# Fitting a helical minibinder to a CopZ zinc binding domain

How do you cover a surface where greasy side chains lie next to backbone groups and acids that need water or a polar partner? That is the problem at this site on a cyanobacterial CopZ zinc binding domain-containing protein.

Target sequence: MSNCFVCQQKGKPVKIVTLQNLLKTEVLAKLNTTLNYFFCGEENCPIVYFNQQGQIFIIEELKVPVYQKDKSKNIPVCYCFNWTRESIYQKIKETQQNDVENSIKAKMKAQLCACEIKNPQGSCCLTNVHQTIDNYSSEFELLNDDEMIVLTQN

Starting binder, 66 residues: NERRIRRLKKELAELLEDWAGYFDLREAYKANGESEEKVQRPSRMMDRIARRYRRVKKRLDRAEAQ

This is the structural model for those sequences.
Amino acid sequence: MSNCFVCQQKGKPVKIVTLQNLLKTEVLAKLNTTLNYFFCGEENCPIVYFNQQGQIFIIEELKVPVYQKDKSKNIPVCYCFNWTRESIYQKIKETQQNDVENSIKAKMKAQLCACEIKNPQGSCCLTNVHQTIDNYSSEFELLNDDEMIVLTQN
Amino acid sequence: NERRIRRLKKELAELLEDWAGYFDLREAYKANGESEEKVQRPSRMMDRIARRYRRVKKRLDRAEAQ
């Protein structure tokens, strides 16, 4: 398993089709479809994709922001179904339930997800959604699988 | 401290550009049929850049934590 040369973290394998769909047009000619590419998910690392030959693609070379690299409220968490950190927060605050995660699961069972071509990591967004909700744990308390309470009422 | 952070970020960005430039140079040398010794020069520069990047990144992390 290859490591990112900047952060030394393991890269996760990513399919060429992900890079083909998410790299900006001006760098697509540099993509070598015969090589294996890896996704670097490290928050403080500017590299998004790399291969073992030392080729890199950085954040600015993608068409979309990268969830792992950008903690802004309006950046996608779920790229297929258009959830952001902010819209997830507001929906849970409004409903006192984890309706977002359940909605995503239902749509995935109906095969409506295109994470392979829309998500920079090339895979399912549910882990990212779950992590986003956990990051709000100081403001929400999970009562059971689906119910939450807003701990701070603004 | 803000000027130091800006300078360190600029240096990191330049190191990434240099890395990509040496990668491209190595690929050009390979395509041109250059000697293995000549092909290895960009690789050694890339190794130096990686080490420098780590040092500068540590300085930036310390400056941002203050």
């Amino acid at each position: 398993m290859s490591n990112c040369f900047v952060c030394q973290q393991k890269g996760k394998p990513v399919k060429i089709v992900t890079l083909q769909n998410l790299l900006k047009t001006e760098v697509l000619a540099k993509l070598n479809t015969t090589l294996n590419y890896f996704f670097c998910g490290e928050e403080n690392c500017p590299i998004v994709y790399f291969n073992q030959q030392g080729q890199i693609f950085i954040i600015e070379e993608l068409k979309v922001p990268v969830y792992q690299k950008d903690k802004s409220k309006n950046i996608p968490v779920c790229y297929c179904f258009n959830w952001t950190r902010e819209s997830i927060y507001q929906k849970i605050k409004e409903t006192q339930q984890n309706d977002v995660e359940n909605s995503i699961k239902a749509k995935m069972k109906a095969q409506l997800c295109a994470c392979e071509i829309k998500n920079p990591q090339g895979s399912c967004c549910l882990t990212n959604v779950h992590q986003t909700i956990d990051n709000y744990s100081s403001e929400f308390e999970l009562l059971n699988d689906d119910e939450m309470i807003v701990l701070t009422q603004n | 401290n803000e000027r130091r952070i800006r300078r360190l970020k600029k240096e990191l960005a330049e190191l990434l550009e240099d890395w990509a430039g040496y990668f491209d140079l190595r690929e050009a040398y390979k395509a041109n049929g250059e000697s293995e010794e000549k092909v290895q020069r960009p690789s050694r520069m890339m190794d130096r850049i990686a080490r420098r990047y780590r040092r500068v990144k540590k300085r930036l992390d310390r400056a941002e934590a203050q």

The binder engages through two helices. On the first, Leu16 rests on target Pro46, while Trp19, Phe23 and Arg26 line the target's stretch from Gln53 to Ile56. On the second, Ala50 and Tyr53 meet target Phe5 and Val6.

All structures and binding outcomes here are computer predictions, not measurements. Each design is built from, and compared with, the best so far, which I call the working design.

## The face toward target Phe5 and Gly54

After Asp47Glu, the modelled interface is plausibly more stable. Glutamate keeps the charge and reaches a little farther, but neither side chain has a lasting target partner, so the contacts don't explain the gain. Glu47 enters the working design.

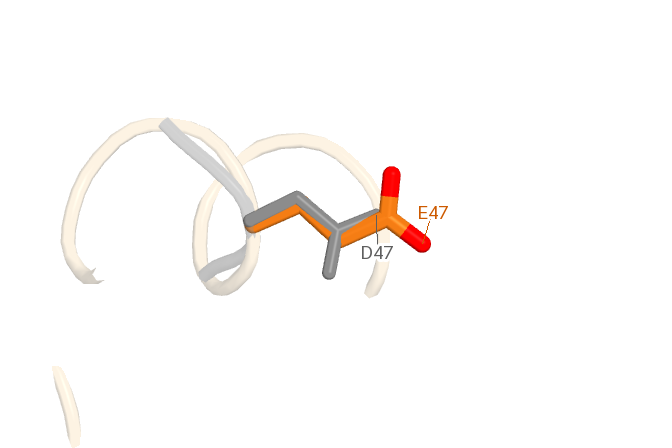
Asp47Glu, with the old side chain gray and the new one orange; target residues, blue in these close-ups, are too distant to appear here. In every panel, a dashed line is a polar contact in that particular model; only those that persist from model to model count as bonds in the text.

Leu16Arg/Phe23Leu/Lys30Phe yields a binder predicted to grip far less firmly, with no reliable docked position. Leu16 had been lying against target Phe5 and Pro46, and Phe23 along target Gln53 to Gln55, while Lys30 only grazed target Gln53. Putting a charge on a nonpolar patch is a likely problem, though losing the ring at 23 could also matter.

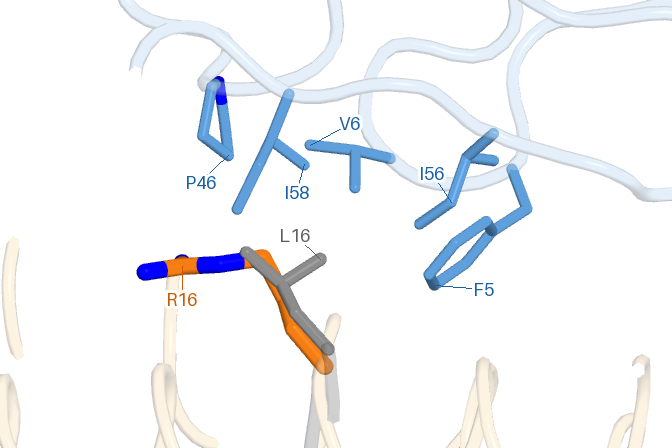
Leu16Arg, overlaid on the earlier pose, with target Phe5, Val6, Pro46, Ile56 and Ile58.

With Trp19Tyr/Lys30Tyr/Tyr53Val, binding is likely to be better. Tyr19 gives up tryptophan's contacts with target Met1 and the body of Gly54, but still covers Phe5 and Ile56 and hydrogen-bonds to the Gly54 backbone. Val53 keeps target Val6 and releases Phe5, and Tyr30 finds no stable partner. The binder also shifts, bringing Leu12 onto target Pro46 and Leu16 onto Ile47 and Ile56. That reseating may be the benefit, but no one replacement can claim it. All three carry forward.

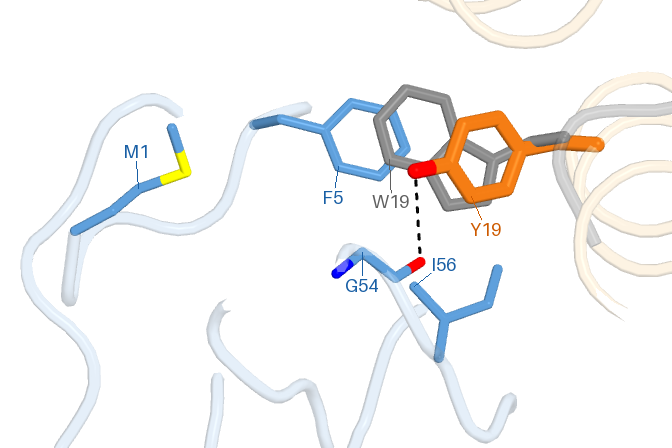
Trp19Tyr beside target Met1, Phe5, Gly54 and Ile56.

## Backbone groups and the target's Pro46 patch

The Lys9Leu/Arg26Leu/Arg54Asn mutant should bind much less avidly than the working design, and it has no dependable placement. Lys9 merely brushed target Asn44, but Arg26 and Arg54 were hydrogen-bonding to the target backbone at Gln53 and Phe5, respectively. Leucine's side chain cannot donate such a bond, and asparagine may be too short.

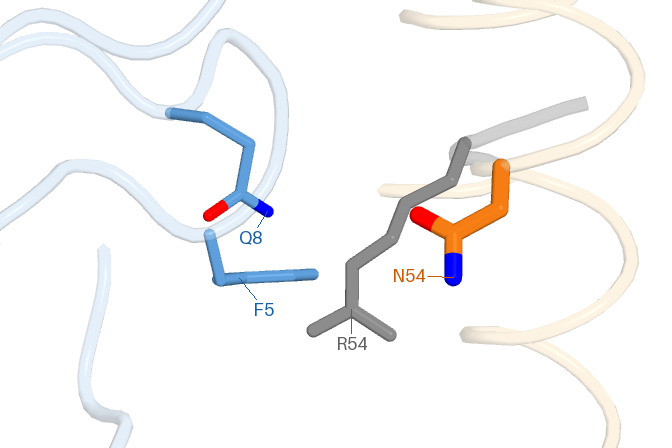
Arg54Asn with target Phe5 and Gln8.

In silico, Leu16Val/Asp24Asn/Arg54Leu looks like a major downgrade, again without a credible bound arrangement. It shortens the leucine that spans target Phe5, Val6, Pro46, Ile47 and Ile56, neutralizes the aspartate paired with target Lys30, and removes the arginine bonded to the target's Phe5 backbone. Any of these could contribute.

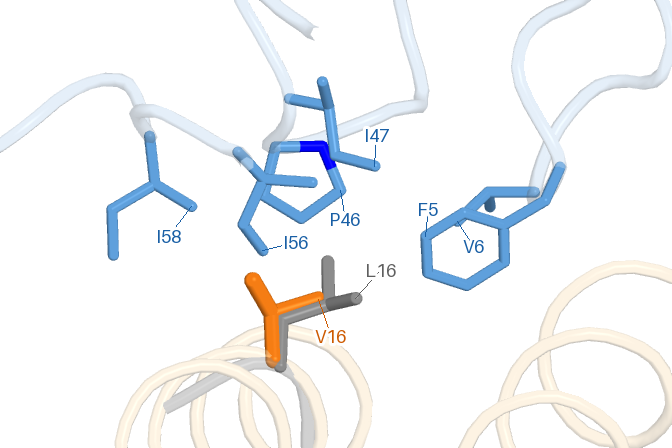
Leu16Val, overlaid on the earlier pose, among target Phe5, Val6, Pro46, Ile47, Ile56 and Ile58.

For Ala13Asn, we'd expect stronger binding than the working design's. Alanine scarcely reaches target Pro46, whereas the asparagine amide hydrogen-bonds to target Glu60, a sensible pairing of donor and acid. Tyr19 and Phe23 also settle against target Gly54 and Gln53, so the benefit may extend beyond that bond. Asn13 is kept.

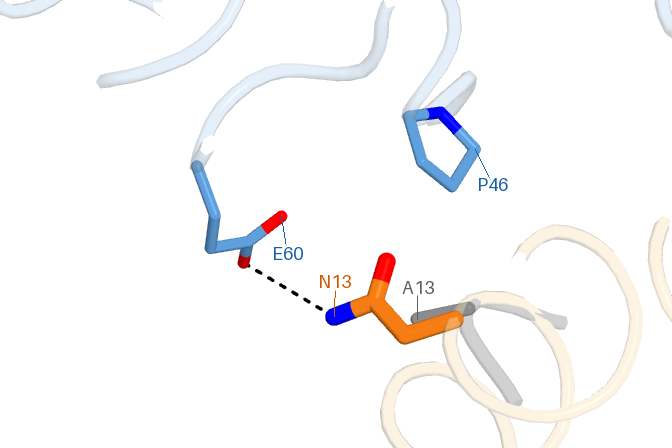
Ala13Asn near target Pro46 and Glu60.

After Asn13Asp/Met46Leu/Lys57Arg, the predicted interface is far less stable, and the binder's position becomes uncertain. Aspartate puts a negative charge where the amide was bonding to target Glu60, so repulsion is a reasonable suspect. Still, Lys57 had been lying along target Val6, Asn44 and Cys45, and Met46 skimming target Gly54, so the cause stays open.

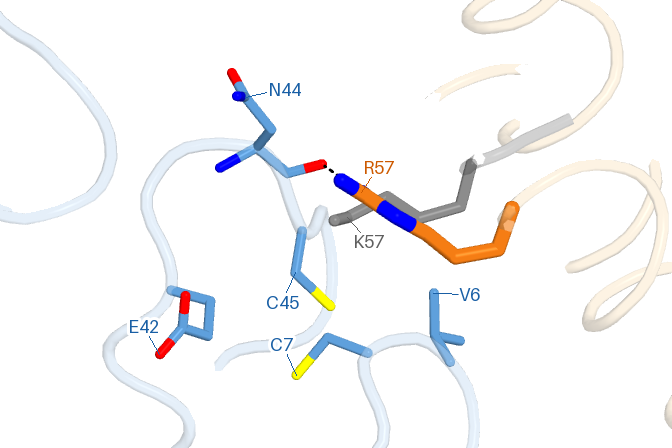
Lys57Arg with target Val6, Cys7, Glu42, Asn44 and Cys45.

Leu16Ala/Phe23Met/Val53Ala yields a binder expected to hold on far less firmly. Ala16 retains only target Pro46, abandoning Phe5, Ile47, Ile56 and Ile58. Met23 loses target Gln53, Ala53 still reaches target Val6, and the bond from Asn13 disappears. Lys57 gains a salt bridge to target Glu42, but the binder's Asp61 also approaches that acid. Lost nonpolar coverage probably accounts for much of the drop.

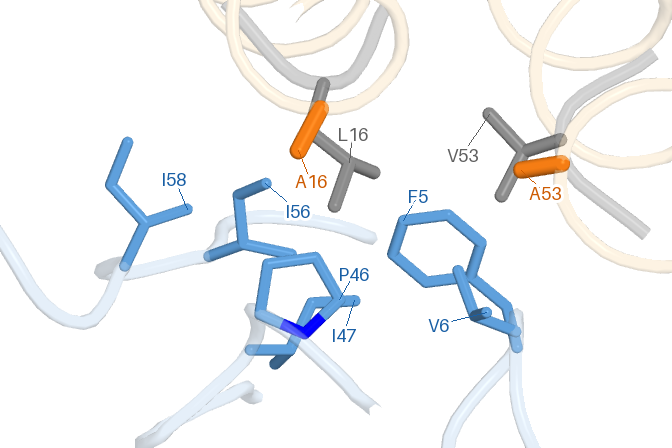
Leu16Ala and Val53Ala with target Phe5, Val6, Pro46, Ile47, Ile56 and Ile58.

## Hydrogen bonds around the nonpolar center

If Asn13Ala/Tyr19His/Glu47Asp is made, binding is likely to be much poorer. Two of these replacements undo earlier gains, and Ala13 cannot bond to target Glu60. His19 stays on target Phe5 and Gly54, but this smaller ring loses both Ile56 and the Gly54 backbone bond. New contacts from Met46 and Val53 apparently don't compensate.

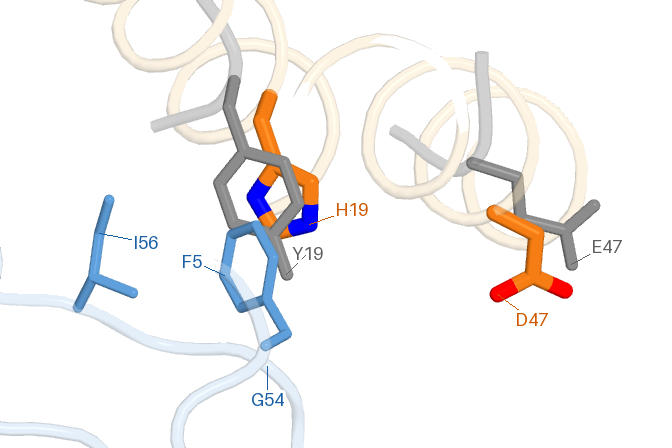
Tyr19His and Glu47Asp with target Phe5, Gly54 and Ile56.

The Asn13Leu/Glu17Asp/Met46Gln mutant is predicted to bind less avidly. Leu13 trades the bond to target Glu60 for contact with Pro46, and Asp17 loses a faint touch on target Ile58. Gln46 gains a hydrogen bond to the target's Gly54 backbone, a reminder that a new bond need not bring a net gain.

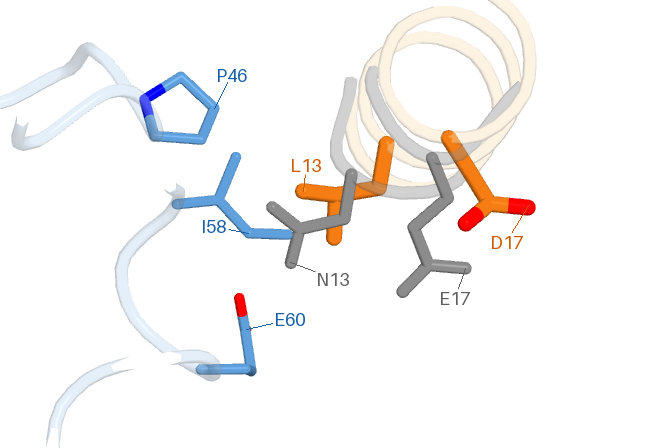
Asn13Leu and Glu17Asp near target Pro46, Ile58 and Glu60.

Arg54Lys, checked computationally, looks like a downgrade. Lysine only grazes target Phe5 and Gln8 and misses arginine's bond to the Phe5 backbone. Since this lone replacement preserves the charge, the reach and hydrogen-bonding geometry of the guanidinium group seem to be what counts. That also fits the designs with asparagine or leucine here.

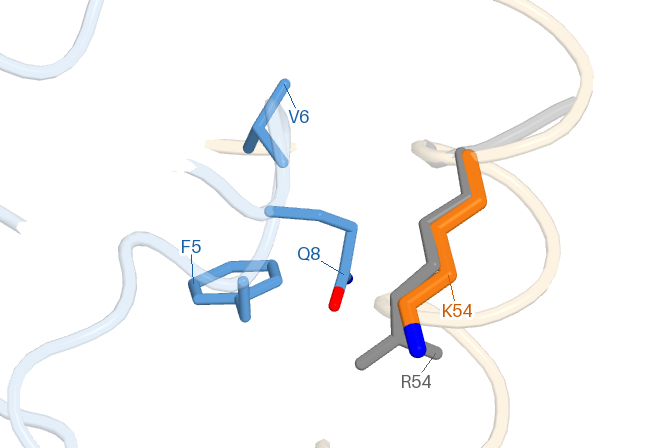
Arg54Lys beside target Phe5, Val6 and Gln8.

For Leu16Ile/Tyr19Trp/Lys57Asn, we'd expect weaker binding. Trp19 reproduces tyrosine's contacts, but Ile16, branched closer to the backbone, picks up target Val6 while losing Phe5, Ile56 and Ile58. Asn57 bonds to the target's Val6 backbone and gives up Asn44 and Cys45. Asn13 also loses target Glu60, and Ala50 leaves target Phe5. Shape at 16 may matter as much as greasiness, though this design doesn't isolate it.

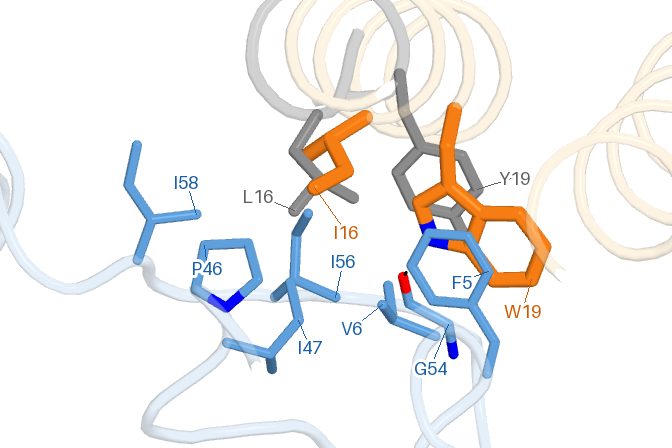
Leu16Ile and Tyr19Trp with target Phe5, Val6, Pro46, Ile47, Gly54, Ile56 and Ile58.

## The target's cysteine loops and acidic edge

After Arg4Glu/Val53Phe/Glu64Lys, the computed interface is far more stable. Where valine reaches just target Val6, Phe53 extends across Val6, Cys7, Cys45 and Pro46. Lys64 replaces an acid that hardly meets target Asn44, hydrogen-bonding to that residue and forming a salt bridge with Glu43. Position 4 has no persistent contact either way.

Tyr19, Ala50 and Arg54 also engage target Val6, while Asn13 loses its bond to target Glu60, Leu16 leaves Phe5 and Phe23 leaves Gln53. Fuller nonpolar coverage and better charge matching could both contribute. All three replacements join the working design.

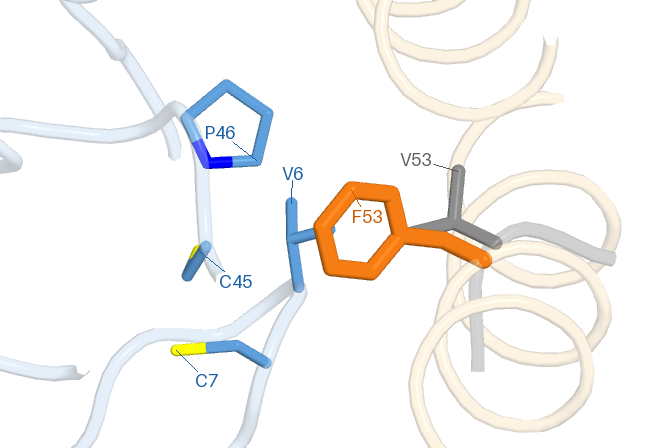
Val53Phe against target Val6, Cys7, Cys45 and Pro46.

Phe53Tyr yields a binder predicted to grip less firmly. The ring still meets target Val6, Cys7 and Cys45 but loses Pro46. Farther away, Leu16 leaves target Ile58 and the Lys64 salt bridge breaks. The added hydroxyl presumably fits this largely nonpolar spot poorly and nudges the binder.

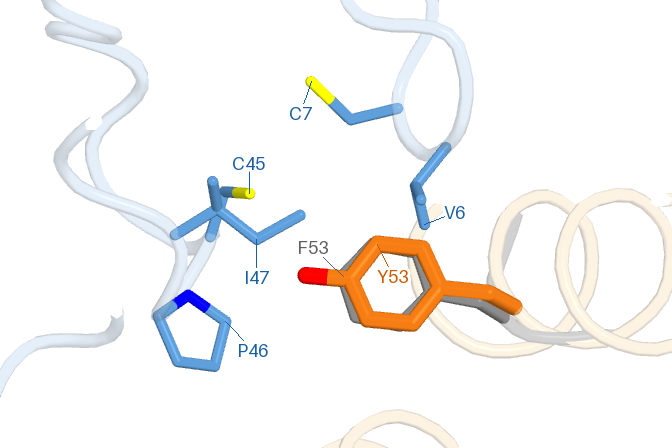
Phe53Tyr with target Val6, Cys7, Cys45, Pro46 and Ile47.

With Leu12Tyr/Leu16Val/Leu60Glu, binding is likely to be far poorer. Tyr12 adds contact with target Asn44, and the binder's Glu60 adds a hydrogen bond to it. However, Val16 falls short of target Ile56 and Ile58, Ala50 comes off target Phe5 and Val6, and Lys57 leaves Asn44. Gains at the rim apparently cannot pay for a looser center, and another acid near target Glu42 and Glu43 may hurt too.

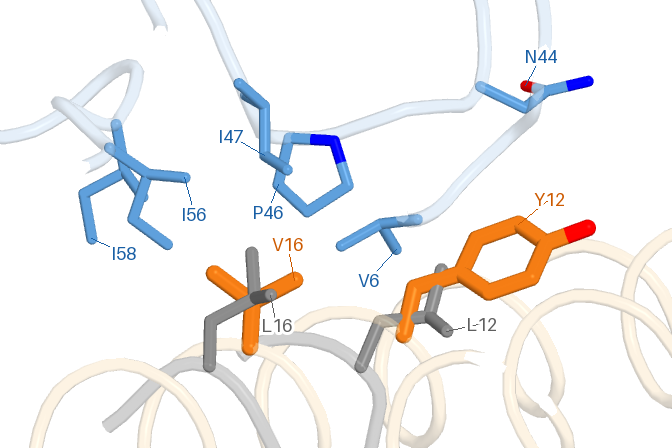
Leu16Val and Leu12Tyr with target Val6, Asn44, Pro46, Ile47, Ile56 and Ile58.

The Phe53Leu mutant should bind less avidly than the working design. Leucine keeps only target Val6, uncovering Cys7, Cys45 and Pro46. Tyr19 and Ala50 lose their contacts with Val6, and Arg54 its bond there, although Lys57 moves in. Together with the tyrosine result, this suggests the spot prefers a broad ring without a polar tip.

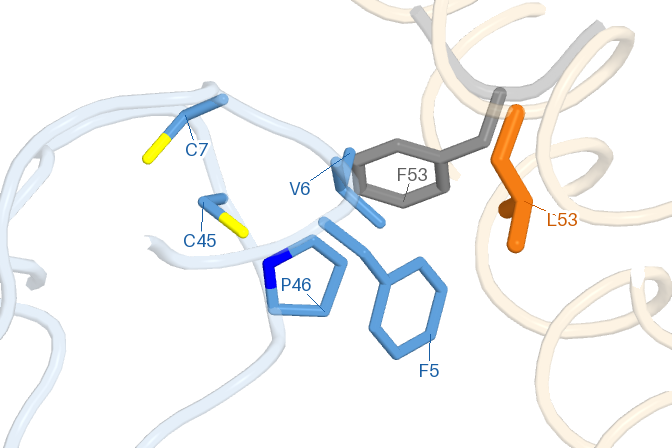
Phe53Leu with target Phe5, Val6, Cys7, Cys45 and Pro46.

In silico, Lys57Arg looks like a wash. Arginine keeps target Asn44 but loses Cys45 and the salt bridge to Glu42. Meanwhile the binder's Asp61 no longer sits close to that acid, so relieved repulsion may offset the loss. This makes Arg57 a less likely culprit in the earlier triple replacement, though the background differs. Lys57 stays.

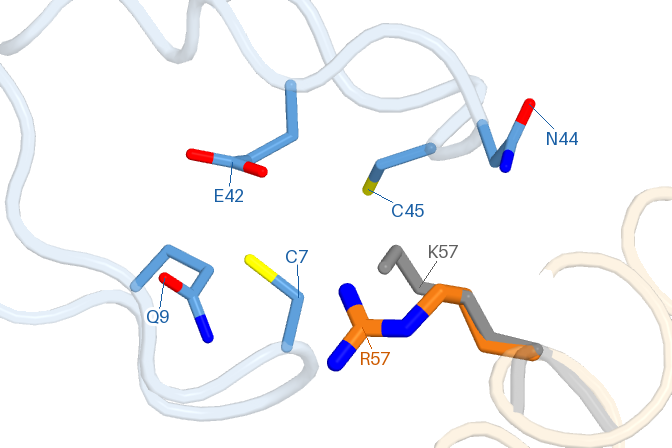
Lys57Arg near target Cys7, Gln9, Glu42, Asn44 and Cys45.

For Asn13Ala/Phe53Tyr/Lys64Glu, we'd expect much weaker binding. Ala13 loses what had become only glancing contacts with target Pro46 and Glu60. Tyr53 slips off target Cys7 and Cys45, and Glu64 forfeits both links to target Glu43 and Asn44. Leu12 and Leu16 lose coverage as well. The drop is larger than for Phe53Tyr alone, plausibly because of the charge reversal, though Ala13 may share the blame.

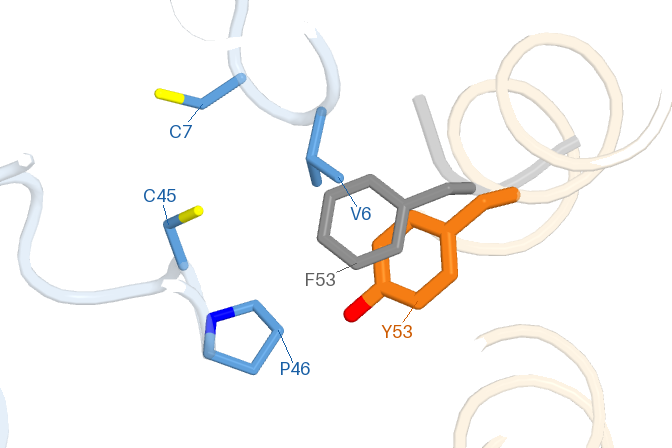
Phe53Tyr beside target Val6, Cys7, Cys45 and Pro46.

## What this target wants from a binder

The best design overall combines Arg4Glu/Ala13Asn/Trp19Tyr/Lys30Tyr/Asp47Glu/Tyr53Phe/Glu64Lys relative to the start. It is predicted to bind far better, with a confidently modelled interface.

Final sequence: NEREIRRLKKELNELLEDYAGYFDLREAYYANGESEEKVQRPSRMMERIARRFRRVKKRLDRAKAQ

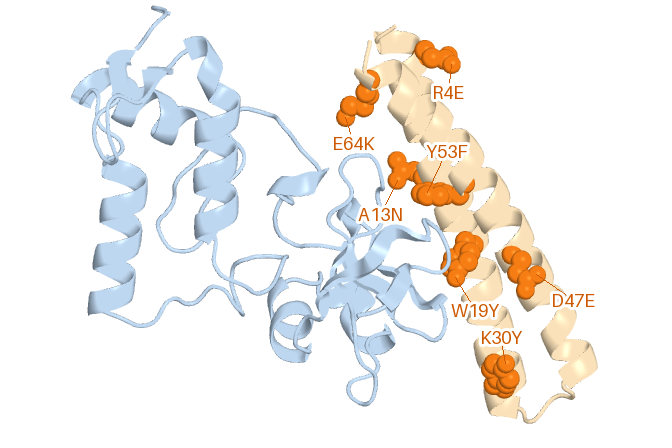
The whole final complex, with the target pale blue, the binder pale orange and side chains that differ from the start as orange spheres.

The predictions favor a well-filled nonpolar center. That means leucine at binder position 16, covering target Pro46, Ile47, Ile56 and Ile58, and phenylalanine at 53, spanning target Val6, Cys7, Cys45 and Pro46. Position 19 suits a large aromatic hydrogen-bond donor, here tyrosine, that covers target Phe5 and reaches the Gly54 backbone. Leu12, Phe23 and Ala50 complete the surface.

Around that center, they favor arginine at 54 for the target's Phe5 and Val6 backbone, and positive side chains at 57 and 64 facing target Glu42 and Glu43. Arg26 and Asp24 supply polar links to target Gln53 and Lys30, though neither is tested alone, and nor is Lys64. Asn13 and Glu47 each help when introduced, but in the final model Asn13 has lost its bond and Glu47 rests on target Phe5.

The things to avoid are smaller, beta-branched or charged residues at 16, leucine or tyrosine in place of Phe53, substitutes for Arg54, and new acids facing the target's glutamates. The evidence is cleanest at 53 and 54, where single replacements test it directly.